# A minibinder against a DUF736 protein, mutation by mutation

The surface covered by this binder was a stretch of strands bordered by loops, with aromatic side chains lying among arginines and lysines. It belongs to our target, a DUF736 domain-containing protein from Alphaproteobacteria. Every structure and binding effect here was predicted, and none was measured.

The target sequence: MSTIGYVKQTGDNRFEGVINGLLTWRGKISLQPLSDAVSENAPEMEVVAENGARIGTARYRTSSKSGERYVNIAIKHPQIIGSGARPIFANLGPANDQADPDAYAVIAN

The starting binder, 83 residues long: GPDLTEDDKEEDRREKIKDDVREAKAQGIDPEEYANYPSLQLVKWYVEVFEKAVAEGKADEEDKEALAFFKKALKVLKERAAQ

Modelled complex:
């Protein structure tokens, strides 16, 4: 069983803390701006599921081989990947050679 | 997908793993408390990732700080597993 939360006892029969939410693994996701950067190295984007839960983060990186900019993604919510699993690392890449420049494939590393 | 070198992939991996340390610092979570969440095997792998970068001369100062953080968490997880 994985730990899904953490609490501290604050008095007799009193505990305060967090339990991380449940998330659908097979569903729609959105990337959107991360508004509360905690450092200059913070990711630019959060990854959210259809139910609104934050399931990961994303940032722009630059390929050292081609100089092309790309979106790099990590998903590590325990309800998606399991408590003992490594994060899912992925990038956005071209969906195909088609005329839609806005379509991207999520490509796992 | 993007045409990435193995170095690109390794740098991206370290960057994303370091987000755990950045978040822990922002929330005041020390390595012992952090050890409540990931498995022993996951933290062992994180240490290996950063140790490789240090050995190859590729680690920046934040990478080295992350290594120290994860080594402390790994020690806690190993102690718990031995009980």
């Amino acid at each position: 069983m994985s730990t899904i939360g953490y609490v501290k006892q604050t008095g007799d029969n009193r505990f305060e803390g967090v339990i991380n939410g449940l998330l659908t693994w097979r569903g729609k996701i959105s990337l959107q701006p991360l508004s509360d950067a905690v450092s200059e190295n913070a990711p630019e984007m959060e990854v959210v599921a259809e139910n609104g839960a934050r399931i990961g983060t994303a940032r722009y990186r630059t390929s050292s081989k081609s100089g092309e900019r790309y979106v790099n993604i990590a998903i590590k919510h325990p309800q998606i990947i399991g408590s003992g699993a490594r994060p899912i690392f992925a990038n956005l890449g071209p969906a195909n050679d088609q005329a839609d420049p806005d379509a991207y494939a999520v490509i796992a590393n | 997908g993007p045409d990435l070198t193995e170095d690109d992939k390794e740098e991206d991996r370290r960057e994303k793993i370091k987000d755990d340390v950045r978040e822990a610092k922002a929330q005041g979570i020390d390595p012992e408390e952090y050890a409540n969440y990931p498995s022993l095997q996951l933290v062992k792998w994180y240490v290996e990732v950063f140790e490789k970068a240090v050995a190859e001369g590729k680690a920046d100062e934040e990478d080295k700080e992350a290594l120290a953080f994860f080594k402390k968490a790994l020690k806690v997880l190993k102690e718990r597993a031995a009980q």

The binder laid its opening loop and first helix across this surface, with its third helix alongside. Mutations always refer to the binder, and each trial was made from, and compared with, the best design so far.

## Trial 1: G1N and L42M

The G1N and L42M variant was a weaker predicted binder than the starting design. G1 had grazed target G93, P94 and I107, while L42, in the third helix, had rested on target R86. The variant could not be placed confidently, so we could not tell which contact mattered.

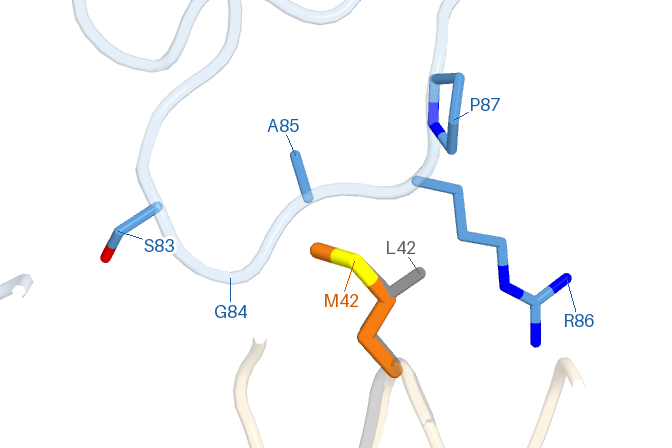
L42M overlaid on the earlier pose near target R86, with the old side chain gray, the new one orange and target residues blue. In every panel, a dashed line is a polar contact in that particular model; the description keeps to bonds found in a majority of the models.

## Trial 2: D20E

When we introduced D20E, we saw much tighter predicted binding. In the first helix, the aspartate had formed a salt bridge with target K76. Glutamate kept that bridge and also lay against the lysine, so its extra methylene probably gave it a more comfortable reach. This became the best design so far.

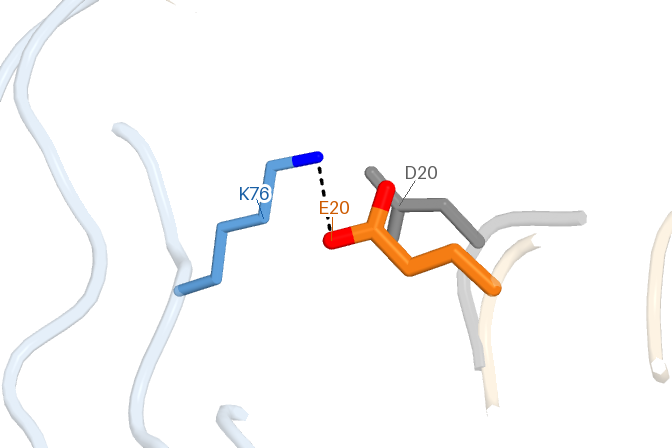
D20E beside target K76.

## Trial 3: R22M

Next came R22M, and predicted affinity worsened. R22, in the first helix, had leaned on target N41, close to the like charge of target R59. Methionine removed that repulsion but found no lasting contact, perhaps because this polar edge offered little to a hydrophobic side chain.

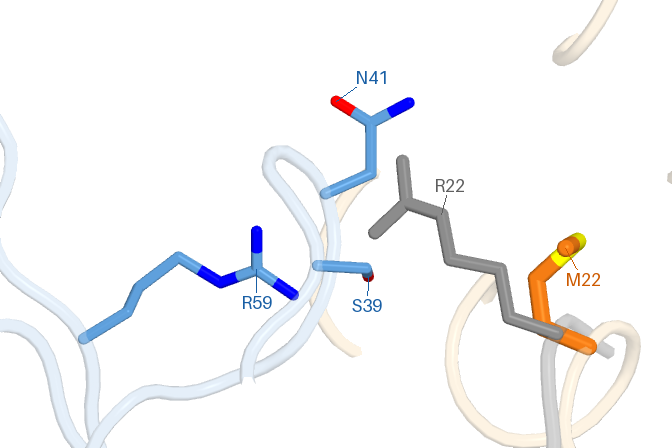
R22M with target S39, N41 and R59.

## Trial 4: A26L and Q27E

The computed effect of A26L and Q27E on affinity was detrimental. Late in the first helix, leucine touched target V38 just as alanine had, while glutamate gave up the glutamine's faint contact with it. Binder E23 also left that valine. The added bulk brought no new partner.

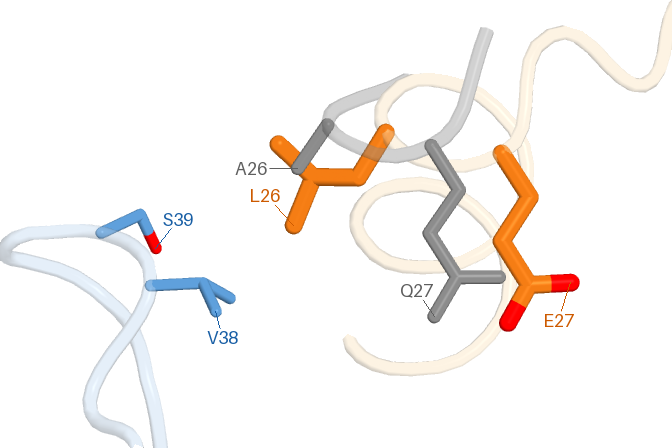
A26L and Q27E near target V38 and S39.

## Trial 5: R13M and E20K

When R13M and E20K were modeled, the complex was strongly destabilized, with no reliable pose. R13 had lain on target F89, and E20 had paired with target K76. Facing one lysine with another was a plausible cause, although R13M may have contributed.

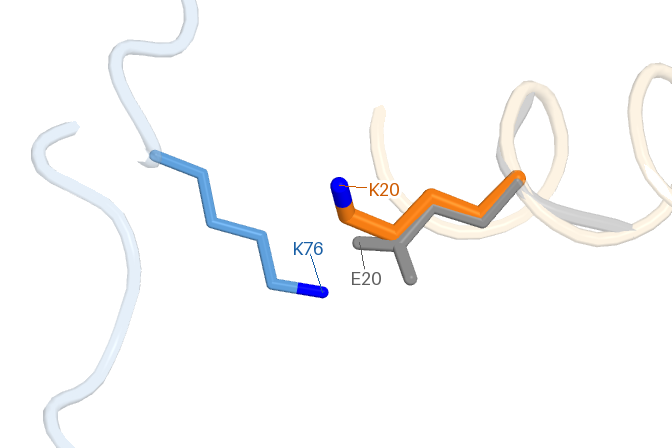
E20K overlaid on the earlier pose beside target K76.

## Trial 6: D3S and L4G

The D3S and L4G variant was a far weaker predicted binder and had no convincing placement. In the opening loop, D3 had made a salt bridge with target K65 and a backbone hydrogen bond to target S63, while L4 covered target S63 and Y70. Removing both a charge and a hydrophobic side chain probably unfastened the loop.

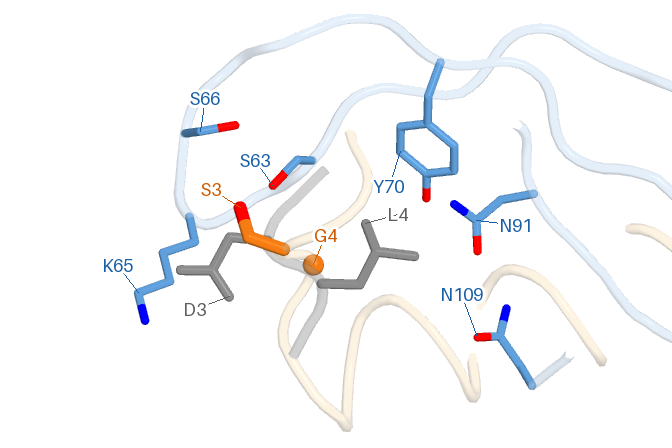
D3S and L4G overlaid on the earlier pose near target S63, K65 and Y70.

## Trial 7: D3N and E23F

With D3N and E23F, we saw much looser predicted binding and an uncertain pose. Asparagine lacked the charge that had paired with target K65, and phenylalanine put a bulky ring where E23, in the first helix, had met target V38. Either could have been responsible.

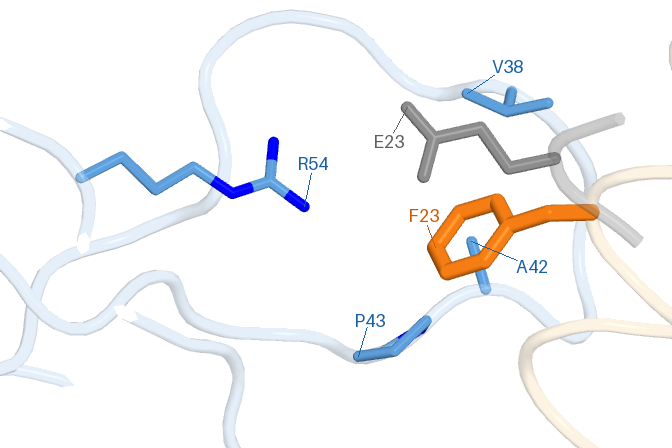
E23F with target V38, P43 and R54.

## Trial 8: E23S and Y46G

After E23S and Y46G, predicted affinity fell sharply, and no dependable pose emerged. Serine shortened the side chain against target V38. Y46 had only brushed target K76 and P87, but glycine tends to destabilize helices, so the binder's third helix may itself have suffered.

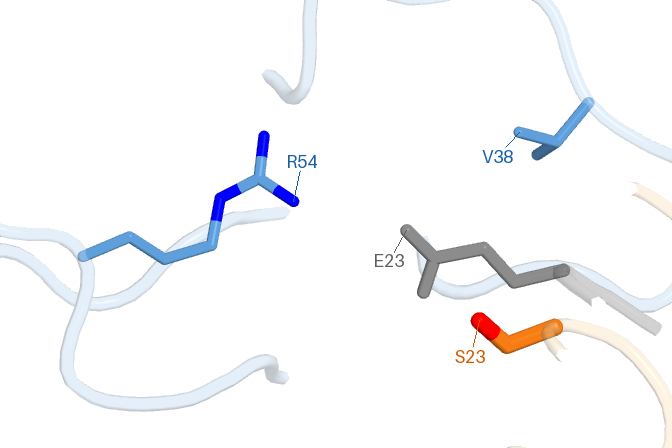
E23S near target V38 and R54.

## Trial 9: D12N

The expected effect of D12N on affinity was strongly detrimental. From the first helix, D12 had formed a salt bridge with target R61 and a hydrogen bond to target Y70. Asparagine hydrogen-bonded to both, but lost the ionic pairing and the close fit against the tyrosine. With the shape nearly unchanged, charge seemed to be what counted.

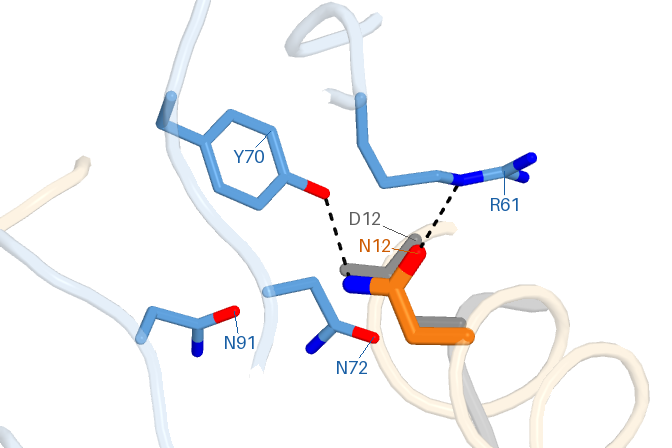
D12N among target R61, Y70 and N72.

## Trial 10: P2E and E11R

Modeling P2E and E11R greatly destabilized the complex and left its arrangement unresolved. P2 had sat on target Y70, and E11, in the first helix, had lightly touched target R61. Losing the rigid proline could have hurt, as could bringing two arginines together.

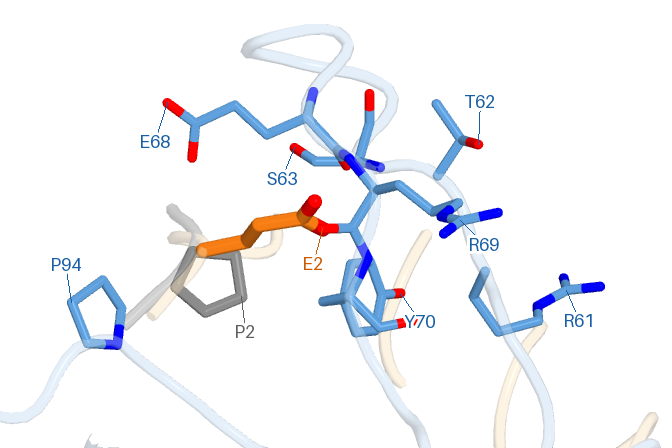
P2E overlaid on the earlier pose near target S63 and Y70.

## Trial 11: R22P and S39T

The R22P and S39T variant was predicted to bind far more weakly. In a binder loop, threonine turned a glancing contact with target G84 into a closer one. Proline, however, lost the contact with target N41 and may have distorted the first helix, where E15 and K16 stopped resting on target R59.

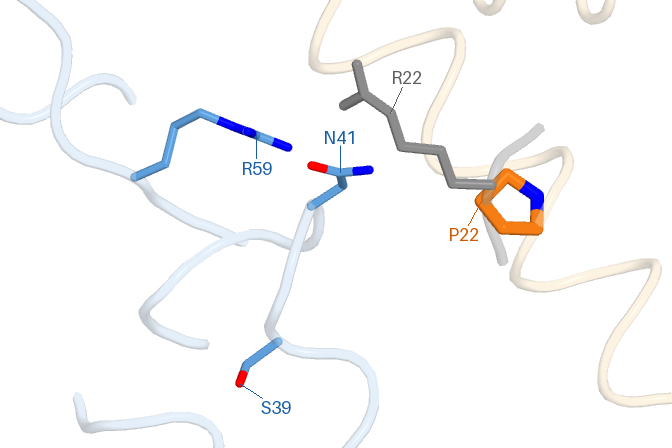
R22P with target S39, N41 and R59.

## Trial 12: D8A

When we introduced D8A, predicted binding became much looser, with no trustworthy pose. Near the start of the first helix, D8 had hydrogen-bonded to both the backbone and side chain of target S64. Alanine's methyl could do neither, suggesting that this grip on the target loop was an anchor.

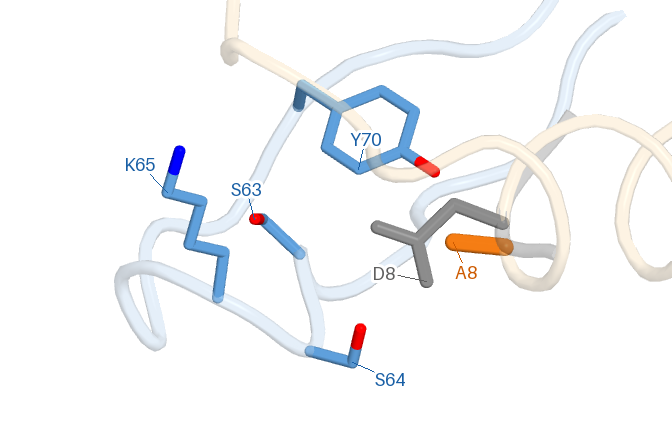
D8A overlaid on the earlier pose beside target S63, S64 and K65.

## Trial 13: G1N and D8E

Then came G1N and D8E, and predicted affinity worsened greatly. Again the binder could not be firmly placed. Glutamate preserved the charge but may have been too long for the hydrogen bonds to target S64, though the accompanying terminal mutation left that uncertain.

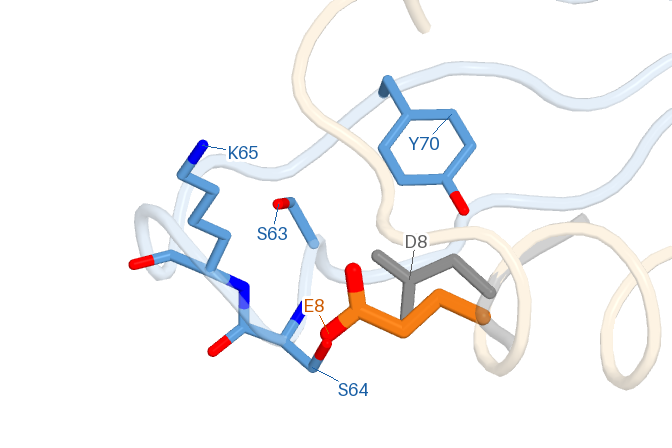
D8E overlaid on the earlier pose beside target S63, S64 and K65.

## Trial 14: G1N and D3N

The computed effect of G1N and D3N on affinity was unfavorable. N1 settled against target N91 and I107. N3 retained the backbone hydrogen bond to target S63 but lost the salt bridge with target K65, a loss the new terminal contacts apparently did not repay.

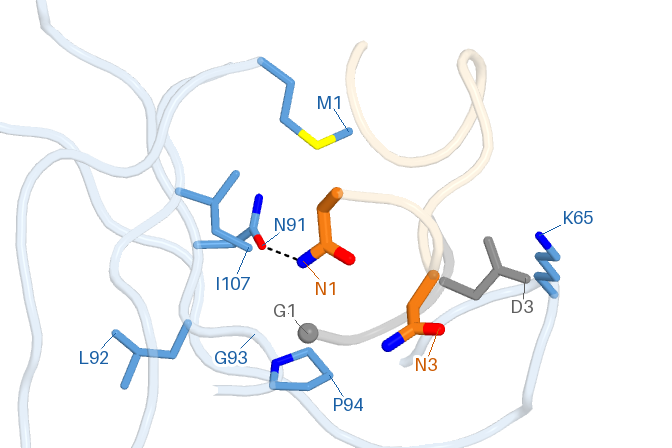
G1N and D3N near target K65, N91 and I107, with the old binder overlaid on the new pose.

## Trial 15: K16W and A26I

When K16W and A26I were modeled, the complex was destabilized. In mid-helix, K16 had hydrogen-bonded to target T57 and lain against target R59, A74 and F89. Tryptophan spread more widely and hydrogen-bonded to target N72, but binder E15 lost its salt bridge with target R59, and I26 lost target V38. A broader footprint at one position did not ensure a better design.

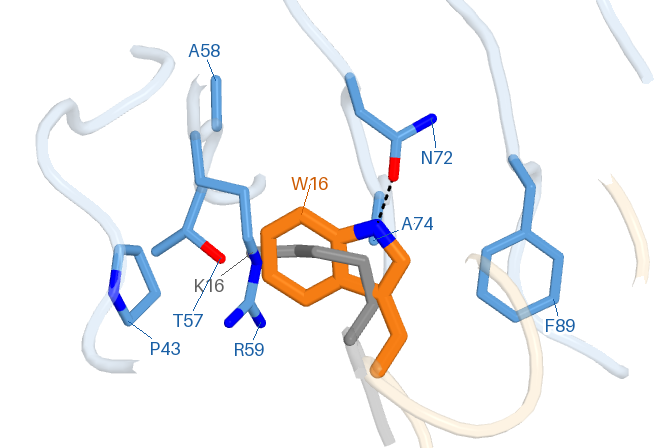
K16W among target T57, R59, N72, A74 and F89.

## Trial 16: K16F and R22D

The K16F and R22D variant was a stronger predicted binder. Phenylalanine nestled against target A74, K76, P87 and F89, aspartate hydrogen-bonded to target S39, and binder E62 gained a hydrogen bond to target N41. Both mutations removed positive charge near target R59, which may have helped, though their shares could not be separated. This became the best design so far.

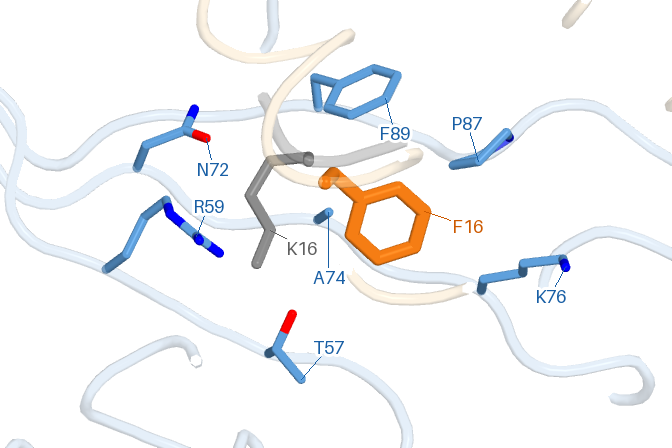
K16F among target A74, K76, P87 and F89.

## Trial 17: D60S

With D60S, predicted binding held about steady. Neither side chain at this loop position made lasting contact with the target. The hydrogen bonds from binder D22 and E62 disappeared at little apparent cost, and we kept D60.

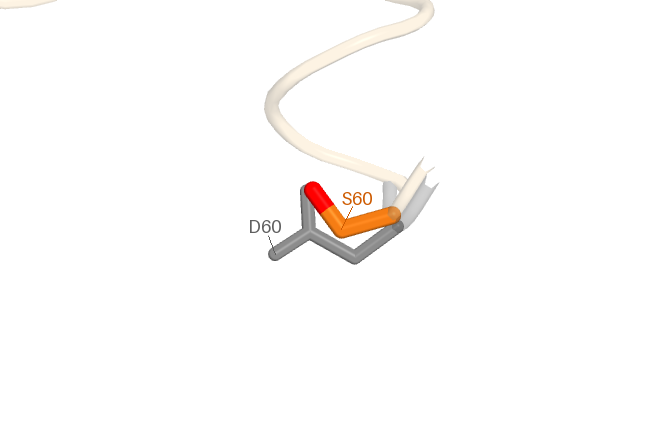
D60S, with no target residue close enough to draw.

## Trial 18: E15D and Y46R

Following E15D and Y46R, predicted affinity dropped steeply. E15 had rested on target R59, whereas the shorter aspartate formed a salt bridge with target R61. R46 lost the tyrosine's light contacts with target K76 and P87. Positive charge may have been unwelcome there, but the contacts did not explain so large a drop.

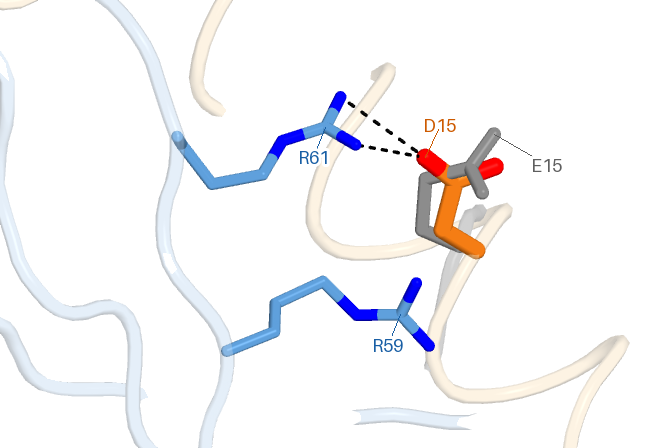
E15D with target R59 and R61.

## Trial 19: F16Q and W45Y

The predicted effect of F16Q and W45Y on affinity was beneficial. Glutamine stayed against target A74 and F89 while hydrogen-bonding to target T57 and N72, and through its backbone to target K76. In the third helix, tyrosine rested on target R86 as tryptophan had, and binder Y46 closed onto target P87. A neutral amide plausibly suited the partly polar strands, although W45Y could share the credit. Both mutations were kept.

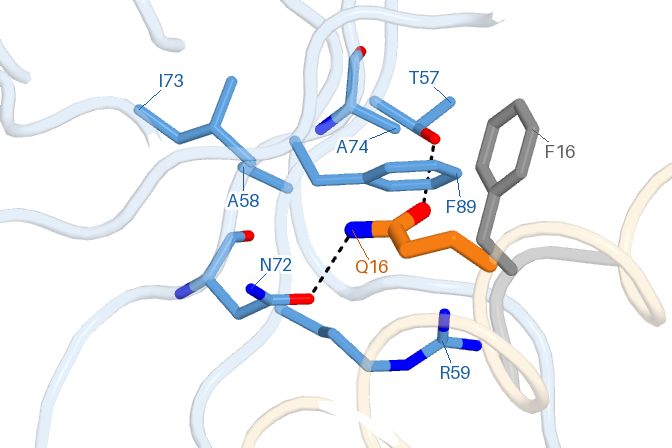
F16Q among target T57, N72, A74 and F89.

## What this target wants from a binder

That last variant was the best overall, carrying K16Q, D20E, R22D and W45Y relative to the start. Its modeled interface was confident, and its predicted binding was far stronger than the starting design's.

The final sequence: GPDLTEDDKEEDRREQIKDEVDEAKAQGIDPEEYANYPSLQLVKYYVEVFEKAVAEGKADEEDKEALAFFKKALKVLKERAAQ

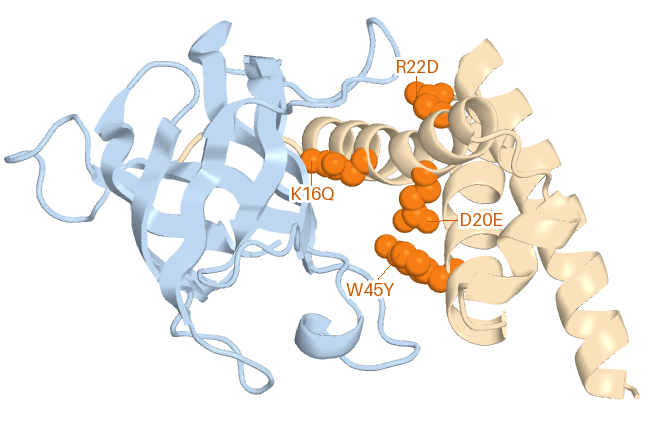
The final complex, with the target pale blue, the binder pale orange and side chains that differ from the start as orange spheres.

The predictions favored acidic side chains along the binder's first helix. Single mutations gave the clearest support: aspartate at 8 for target S64, aspartate at 12 for target R61 and Y70, and glutamate at 20 for target K76. D3 and D19 added salt bridges with target K65 and R59, although D3 was never changed alone and D19 never at all.

Paired mutations favored a neutral side chain at 16, with glutamine in the best combination, and aspartate at 22, although its hydrogen bond did not persist. Around these, binder P2 and L4 covered target Y70, R13 and I17 lay on target F89, and Y45 and Y46 met target R86 and P87.

The predictions argued against neutralizing positions 8 or 12 and against methionine at 22. More tentatively, because these mutations came in pairs, they discouraged new positive charges near the target's basic residues, extra bulk at 26, trimming the opening loop's side chains, and glycine or proline within the helices.